The target is peptide deformylase from the Microgenomates group.

Target sequence: MVKKILRTTDPKLREKSKPVQKADKKLLDLIRDLEETLKAQNDPEGLGLAAPQIAVFQRVFILKATPKAKPQVFINPKIIKLSKKTNDKKGKPTPLMEGCLSLPHYYGPVRRHNSITLKYFQIDPTPYNLQPTTKSFTGFLSHIIQHEVDHLEGIFFVDRLLEQDRKLYQLKNKEWTEITLI

Starting binder sequence: MKELLEKFREVVEKSKKMPKEIKDSLLDLIEDAKENPTYAKAVYYNAKNFKIDSPELKELLKEFENQ

Every structure and every change in binding described here is a model's prediction, not a measurement.

What happens in the first trial, K17Q? Predicted affinity stays about level with the starting design. The binder's K17 sits in a loop and only grazes the target's W176, and glutamine does the same. With so little contact, the charge seems to matter little here, and the lysine stays.

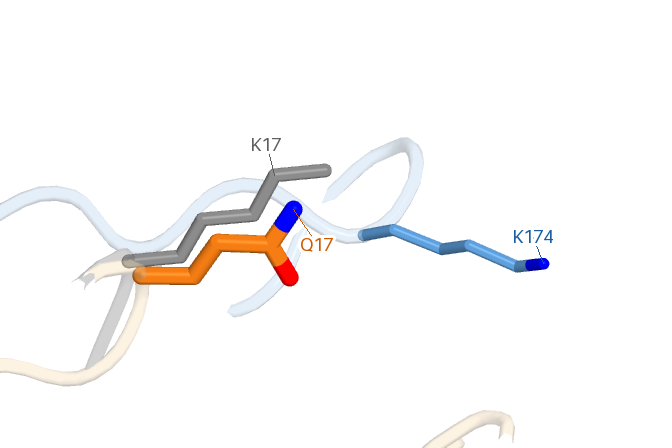
K17Q near the target's K174, with the old side chain in gray, the new one in orange and target residues in blue. In every panel, a dashed line is a polar contact in that particular model; a bond that most other predictions lack is treated as absent in the text.

How does the binder respond to E21K in its second helix? Predicted affinity falls. The glutamate rests against the target's P109, forms a salt bridge with R166 and hydrogen bonds to Y169, whereas lysine only brushes Y169. Losing those interactions and placing a positive charge near an arginine probably explains the drop, and E21 is kept.

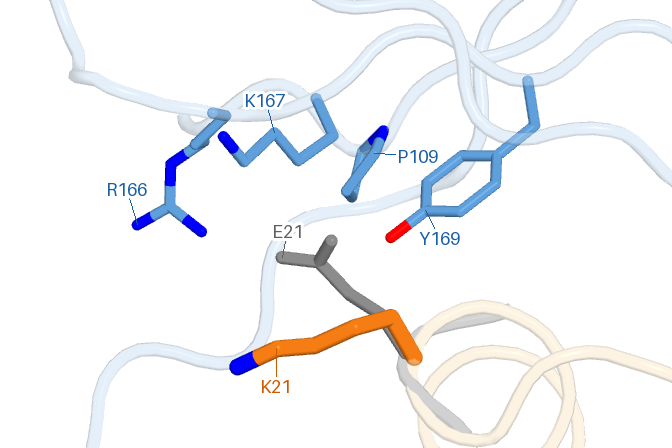
E21K with the target's P109, R166, K167 and Y169.

What does D28I do further along that helix? The variant scores about the same as the start. Aspartate lies against the target's K89 and T94 and hydrogen bonds to T94, while isoleucine leans on K92, P93 and P95. The binder's S25 also loses a hydrogen bond to the target's M97 backbone. New packing may offset the lost polar contacts, and the substitution is not adopted.

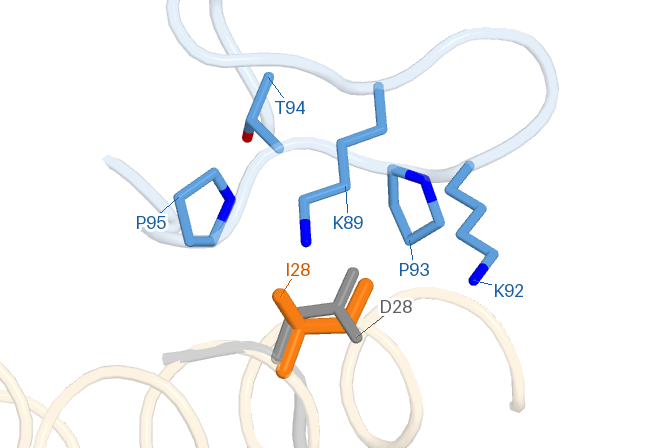
D28I with the target's K89, K92, P93, T94 and P95.

And K41V, in the binder's third helix? Predicted affinity rises, making this the best design so far. Lysine lies along the target's A65 and T66, while valine packs against F140, and a nonpolar side chain plausibly suits that aromatic ring better. Elsewhere, the binder's K17 gains a salt bridge with the target's E175, and its K48 stops packing on the target's E45, so the effect may not be purely local.

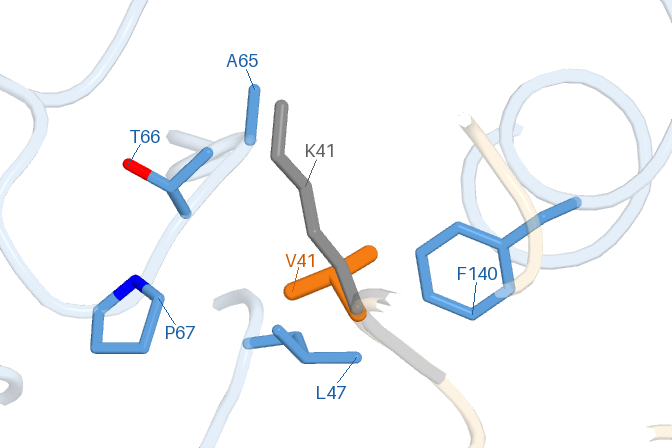
K41V with the target's L47, A65, T66, P67 and F140.

With V41 in place, what comes of I22V? Predicted affinity hardly moves. Both side chains nestle against the target's M97, Y169 and W176, so this hydrophobic patch appears to accept a residue one carbon smaller. The best design so far retains isoleucine.

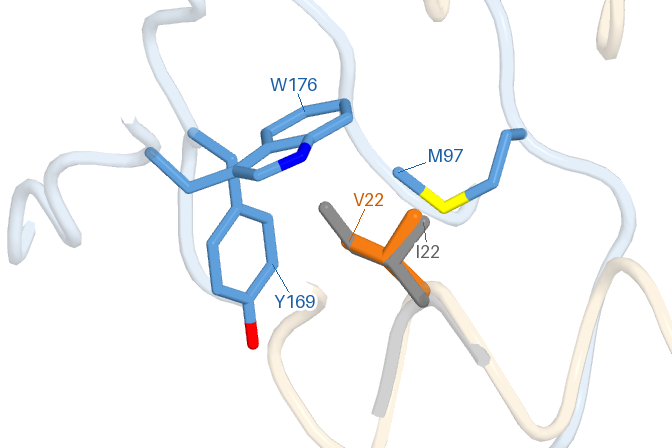
I22V with the target's M97, Y169 and W176.

Where does K51S, in the loop after the third helix, leave the design? It scores below the best design so far. The lysine forms a salt bridge with the target's D43, which a short, neutral serine cannot replace; serine only skims K174. The binder's K17 also loses its bridge to the target's E175. Those missing charge pairs are the likely cost, and K51 stays.

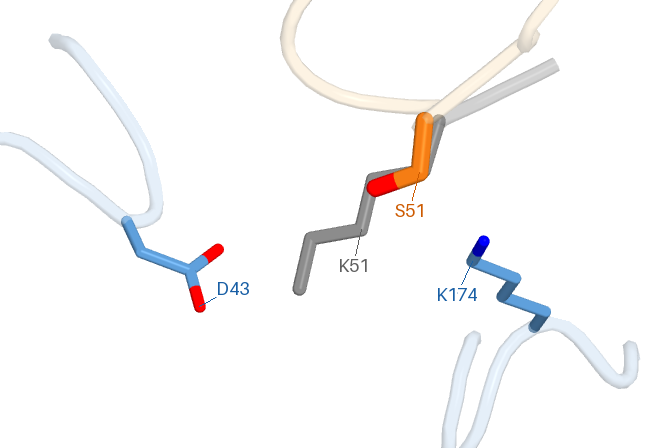
K51S with the target's D43 and K174.

What is the effect of L26M in the second helix? Predicted affinity increases, and M26 joins V41 in the best design so far. Neither leucine nor methionine makes a lasting contact with the target, so the contacts do not explain the gain. A change in the binder's own packing is one possibility.

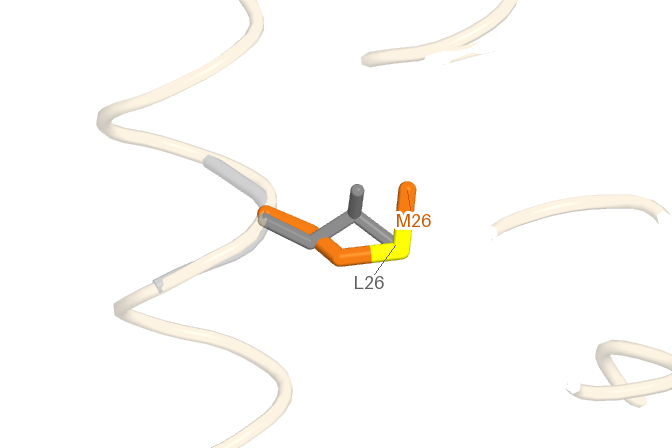
L26M, with no target residue close enough to be drawn.

How does Y39L fare in the third helix? Predicted affinity is essentially unchanged. Tyrosine covers the target's G139 and F140, while leucine makes only glancing contact with F140. Nearby, the binder's Y45 gains a hydrogen bond to the target's E45, and its D28 loses one to the target's T94. The ring at 39 looks dispensable here, but Y39 remains.

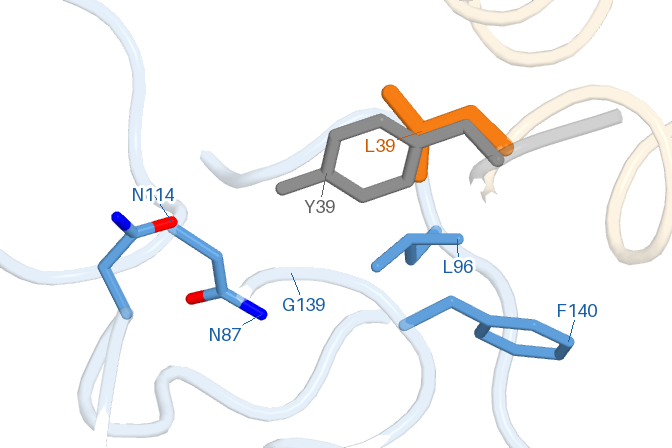
Y39L with the target's N87, L96, N114, G139 and F140.

What if Y39D and V41Y are made together? The pair scores about level with the best design so far. Aspartate at 39 trades the tyrosine's packing for a hydrogen bond to the target's F140 backbone. Valine at 41, which in this design touches the target's L47, A65, T66 and F140, gives way to a tyrosine lying on T66 and P67. Both may be neutral, or their effects may cancel; neither is carried forward.

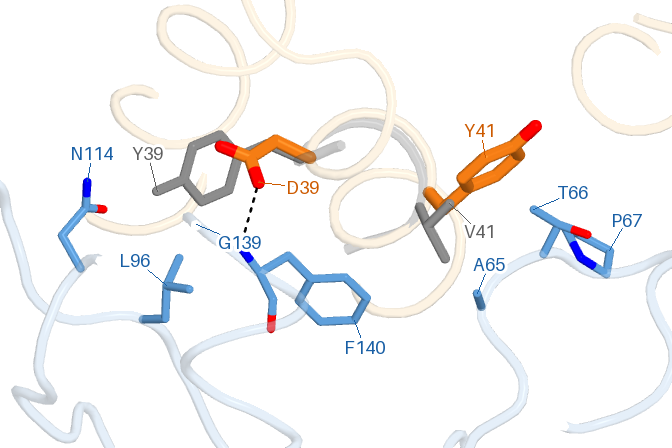
Y39D and V41Y with the target's A65, T66, P67, L96, N114, G139 and F140.

What does Y45K do to the same helix? Predicted affinity decreases. The binder's tyrosine spans the target's E45, L47 and P67, while lysine keeps only L47 and forms no salt bridge with the nearby glutamate. The binder's V41 also loses touch with the target's T66. A broad ring seems to fill this surface better than a flexible, charged chain, and Y45 is retained.

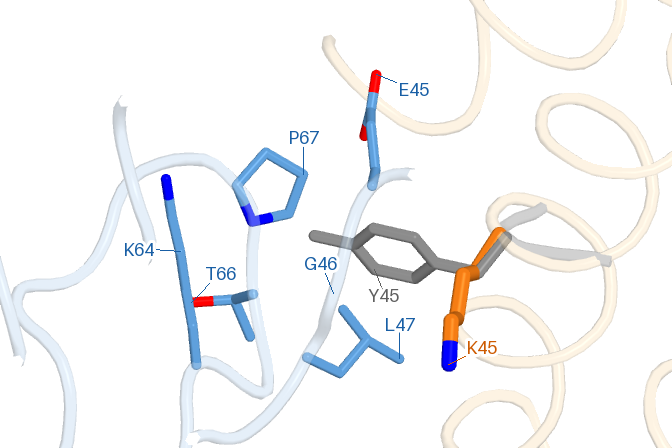
Y45K with the target's E45, G46, L47, K64, T66 and P67.

How do Y39M and V41D work as a pair? Together they score below the best design so far, and both are dropped. Methionine at 39 preserves contact with the target's G139 and F140 and adds L96. Aspartate at 41 keeps F140 but gives up L47, A65 and T66. A negative charge against a largely nonpolar surface is the likelier culprit, though this trial cannot separate the two substitutions.

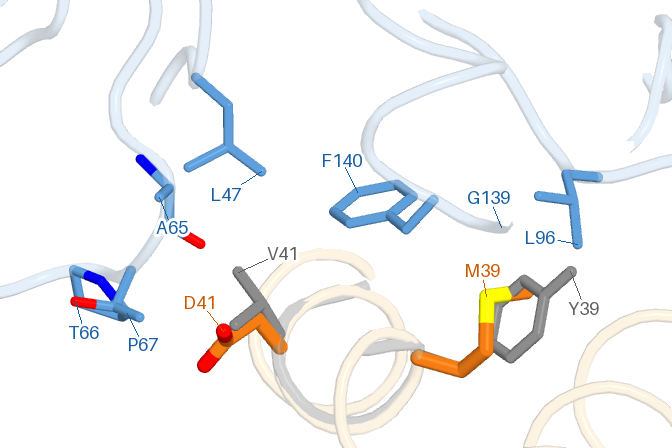
Y39M and V41D with the target's L47, A65, T66, P67, L96, G139 and F140.

What follows from combining E31I with F50T? Predicted affinity falls steeply, and neither is kept. The binder's E31 only just reaches the target's K89, and isoleucine there has no consistent partner. The binder's F50, however, packs against the target's M97, Y107 and W176, of which threonine keeps only W176. Removing a large ring from this hydrophobic cluster probably does most of the damage, although F50T is not tested alone.

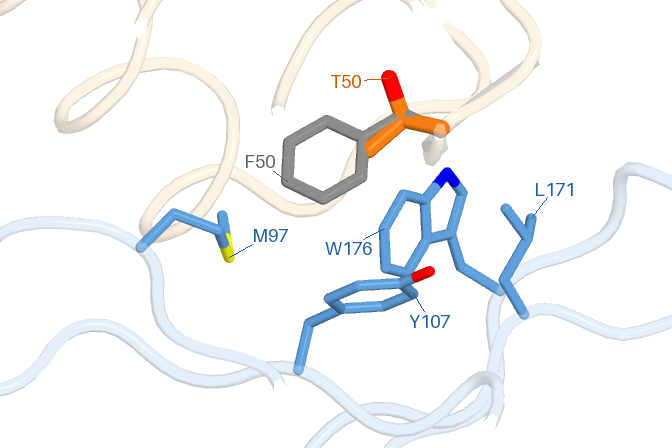
F50T with the target's M97, Y107, L171 and W176.

And M18L together with L29A? Predicted affinity rises, and both enter the best design so far. In the binder's loop, leucine at 18 settles against the target's W176, which methionine only grazed. In the second helix, alanine at 29 gives up most of the leucine's contact with the target's L96. The binder's S25, N36 and T38 gain hydrogen bonds to the target's M97 backbone, T138 and F140 backbone, respectively. Better packing at 18, or a closer fit allowed by the smaller residue at 29, could be responsible, but neither substitution can be credited alone.

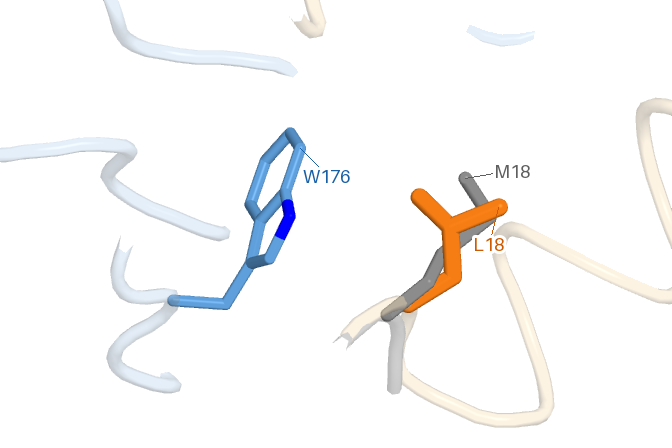
M18L with the target's W176.

What does K51I do to this design? Predicted affinity decreases sharply, so the lysine stays. Isoleucine cannot form the salt bridge with the target's D43 and finds no stable contact of its own. The binder's N49 also comes off the target's P44, and its K17 loses the bridge to the target's E175. As with serine, the result suggests that a positive charge reaching D43 helps hold this edge in place.

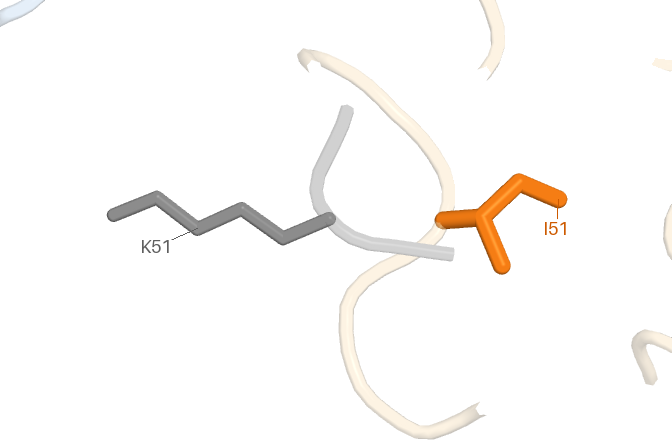
K51I, with the old binder laid onto the new pose and no target residue close enough to be drawn.

What happens with V41L? Predicted affinity holds roughly steady. In this design valine touches the target's T66 and F140, and leucine adds L47, A65 and P67. The wider reach brings no clear benefit, suggesting that a small nonpolar residue is already enough, and valine stays.

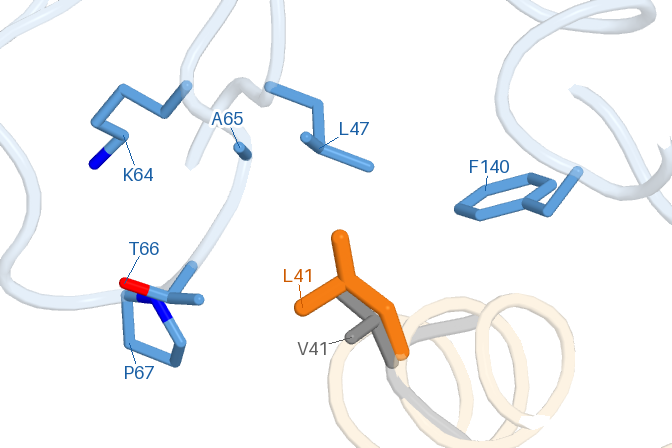
V41L with the target's L47, K64, A65, T66, P67 and F140.

The best design overall carries M18L, L26M, L29A and K41V. It scores far above the starting design, and its interface is predicted with confidence.

Final binder sequence: MKELLEKFREVVEKSKKLPKEIKDSMLDAIEDAKENPTYAVAVYYNAKNFKIDSPELKELLKEFENQ

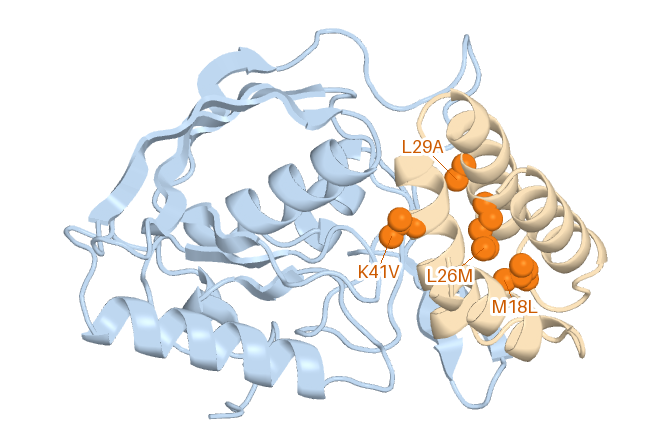
The whole final complex, with the target in pale blue, the binder in pale orange and the side chains that differ from the start as orange spheres.

For this target, the predictions favor hydrophobic cover over the patch formed by its M97, Y107, Y169 and W176. The binder supplies that through L18, P19, I22 and F50. Valine serves about as well at 22, but a large ring at 50 appears worth protecting. Along the binder's third helix, they favor tyrosine at 45, against the target's E45, L47 and P67, and an uncharged residue at 41, where valine or leucine packs against the target's F140.

Around that packing, the predictions favor well-matched polar groups: lysine at binder position 51 for the target's D43, and glutamate at 21 near the target's Y169 and R166, although the final model shows only the hydrogen bond to Y169 and no bridge to R166. Binder positions 28 and 39 look more forgiving. Methionine at 26 is favored without any direct contact, and alanine at 29 has support only in combination with L18.

The changes to avoid, by these predictions, are lysine at binder positions 21 or 45, going back to lysine at 41, and loss of the positive charge at 51. Aspartate at 41 and threonine at 50 are also suspect, though each is seen only alongside another substitution.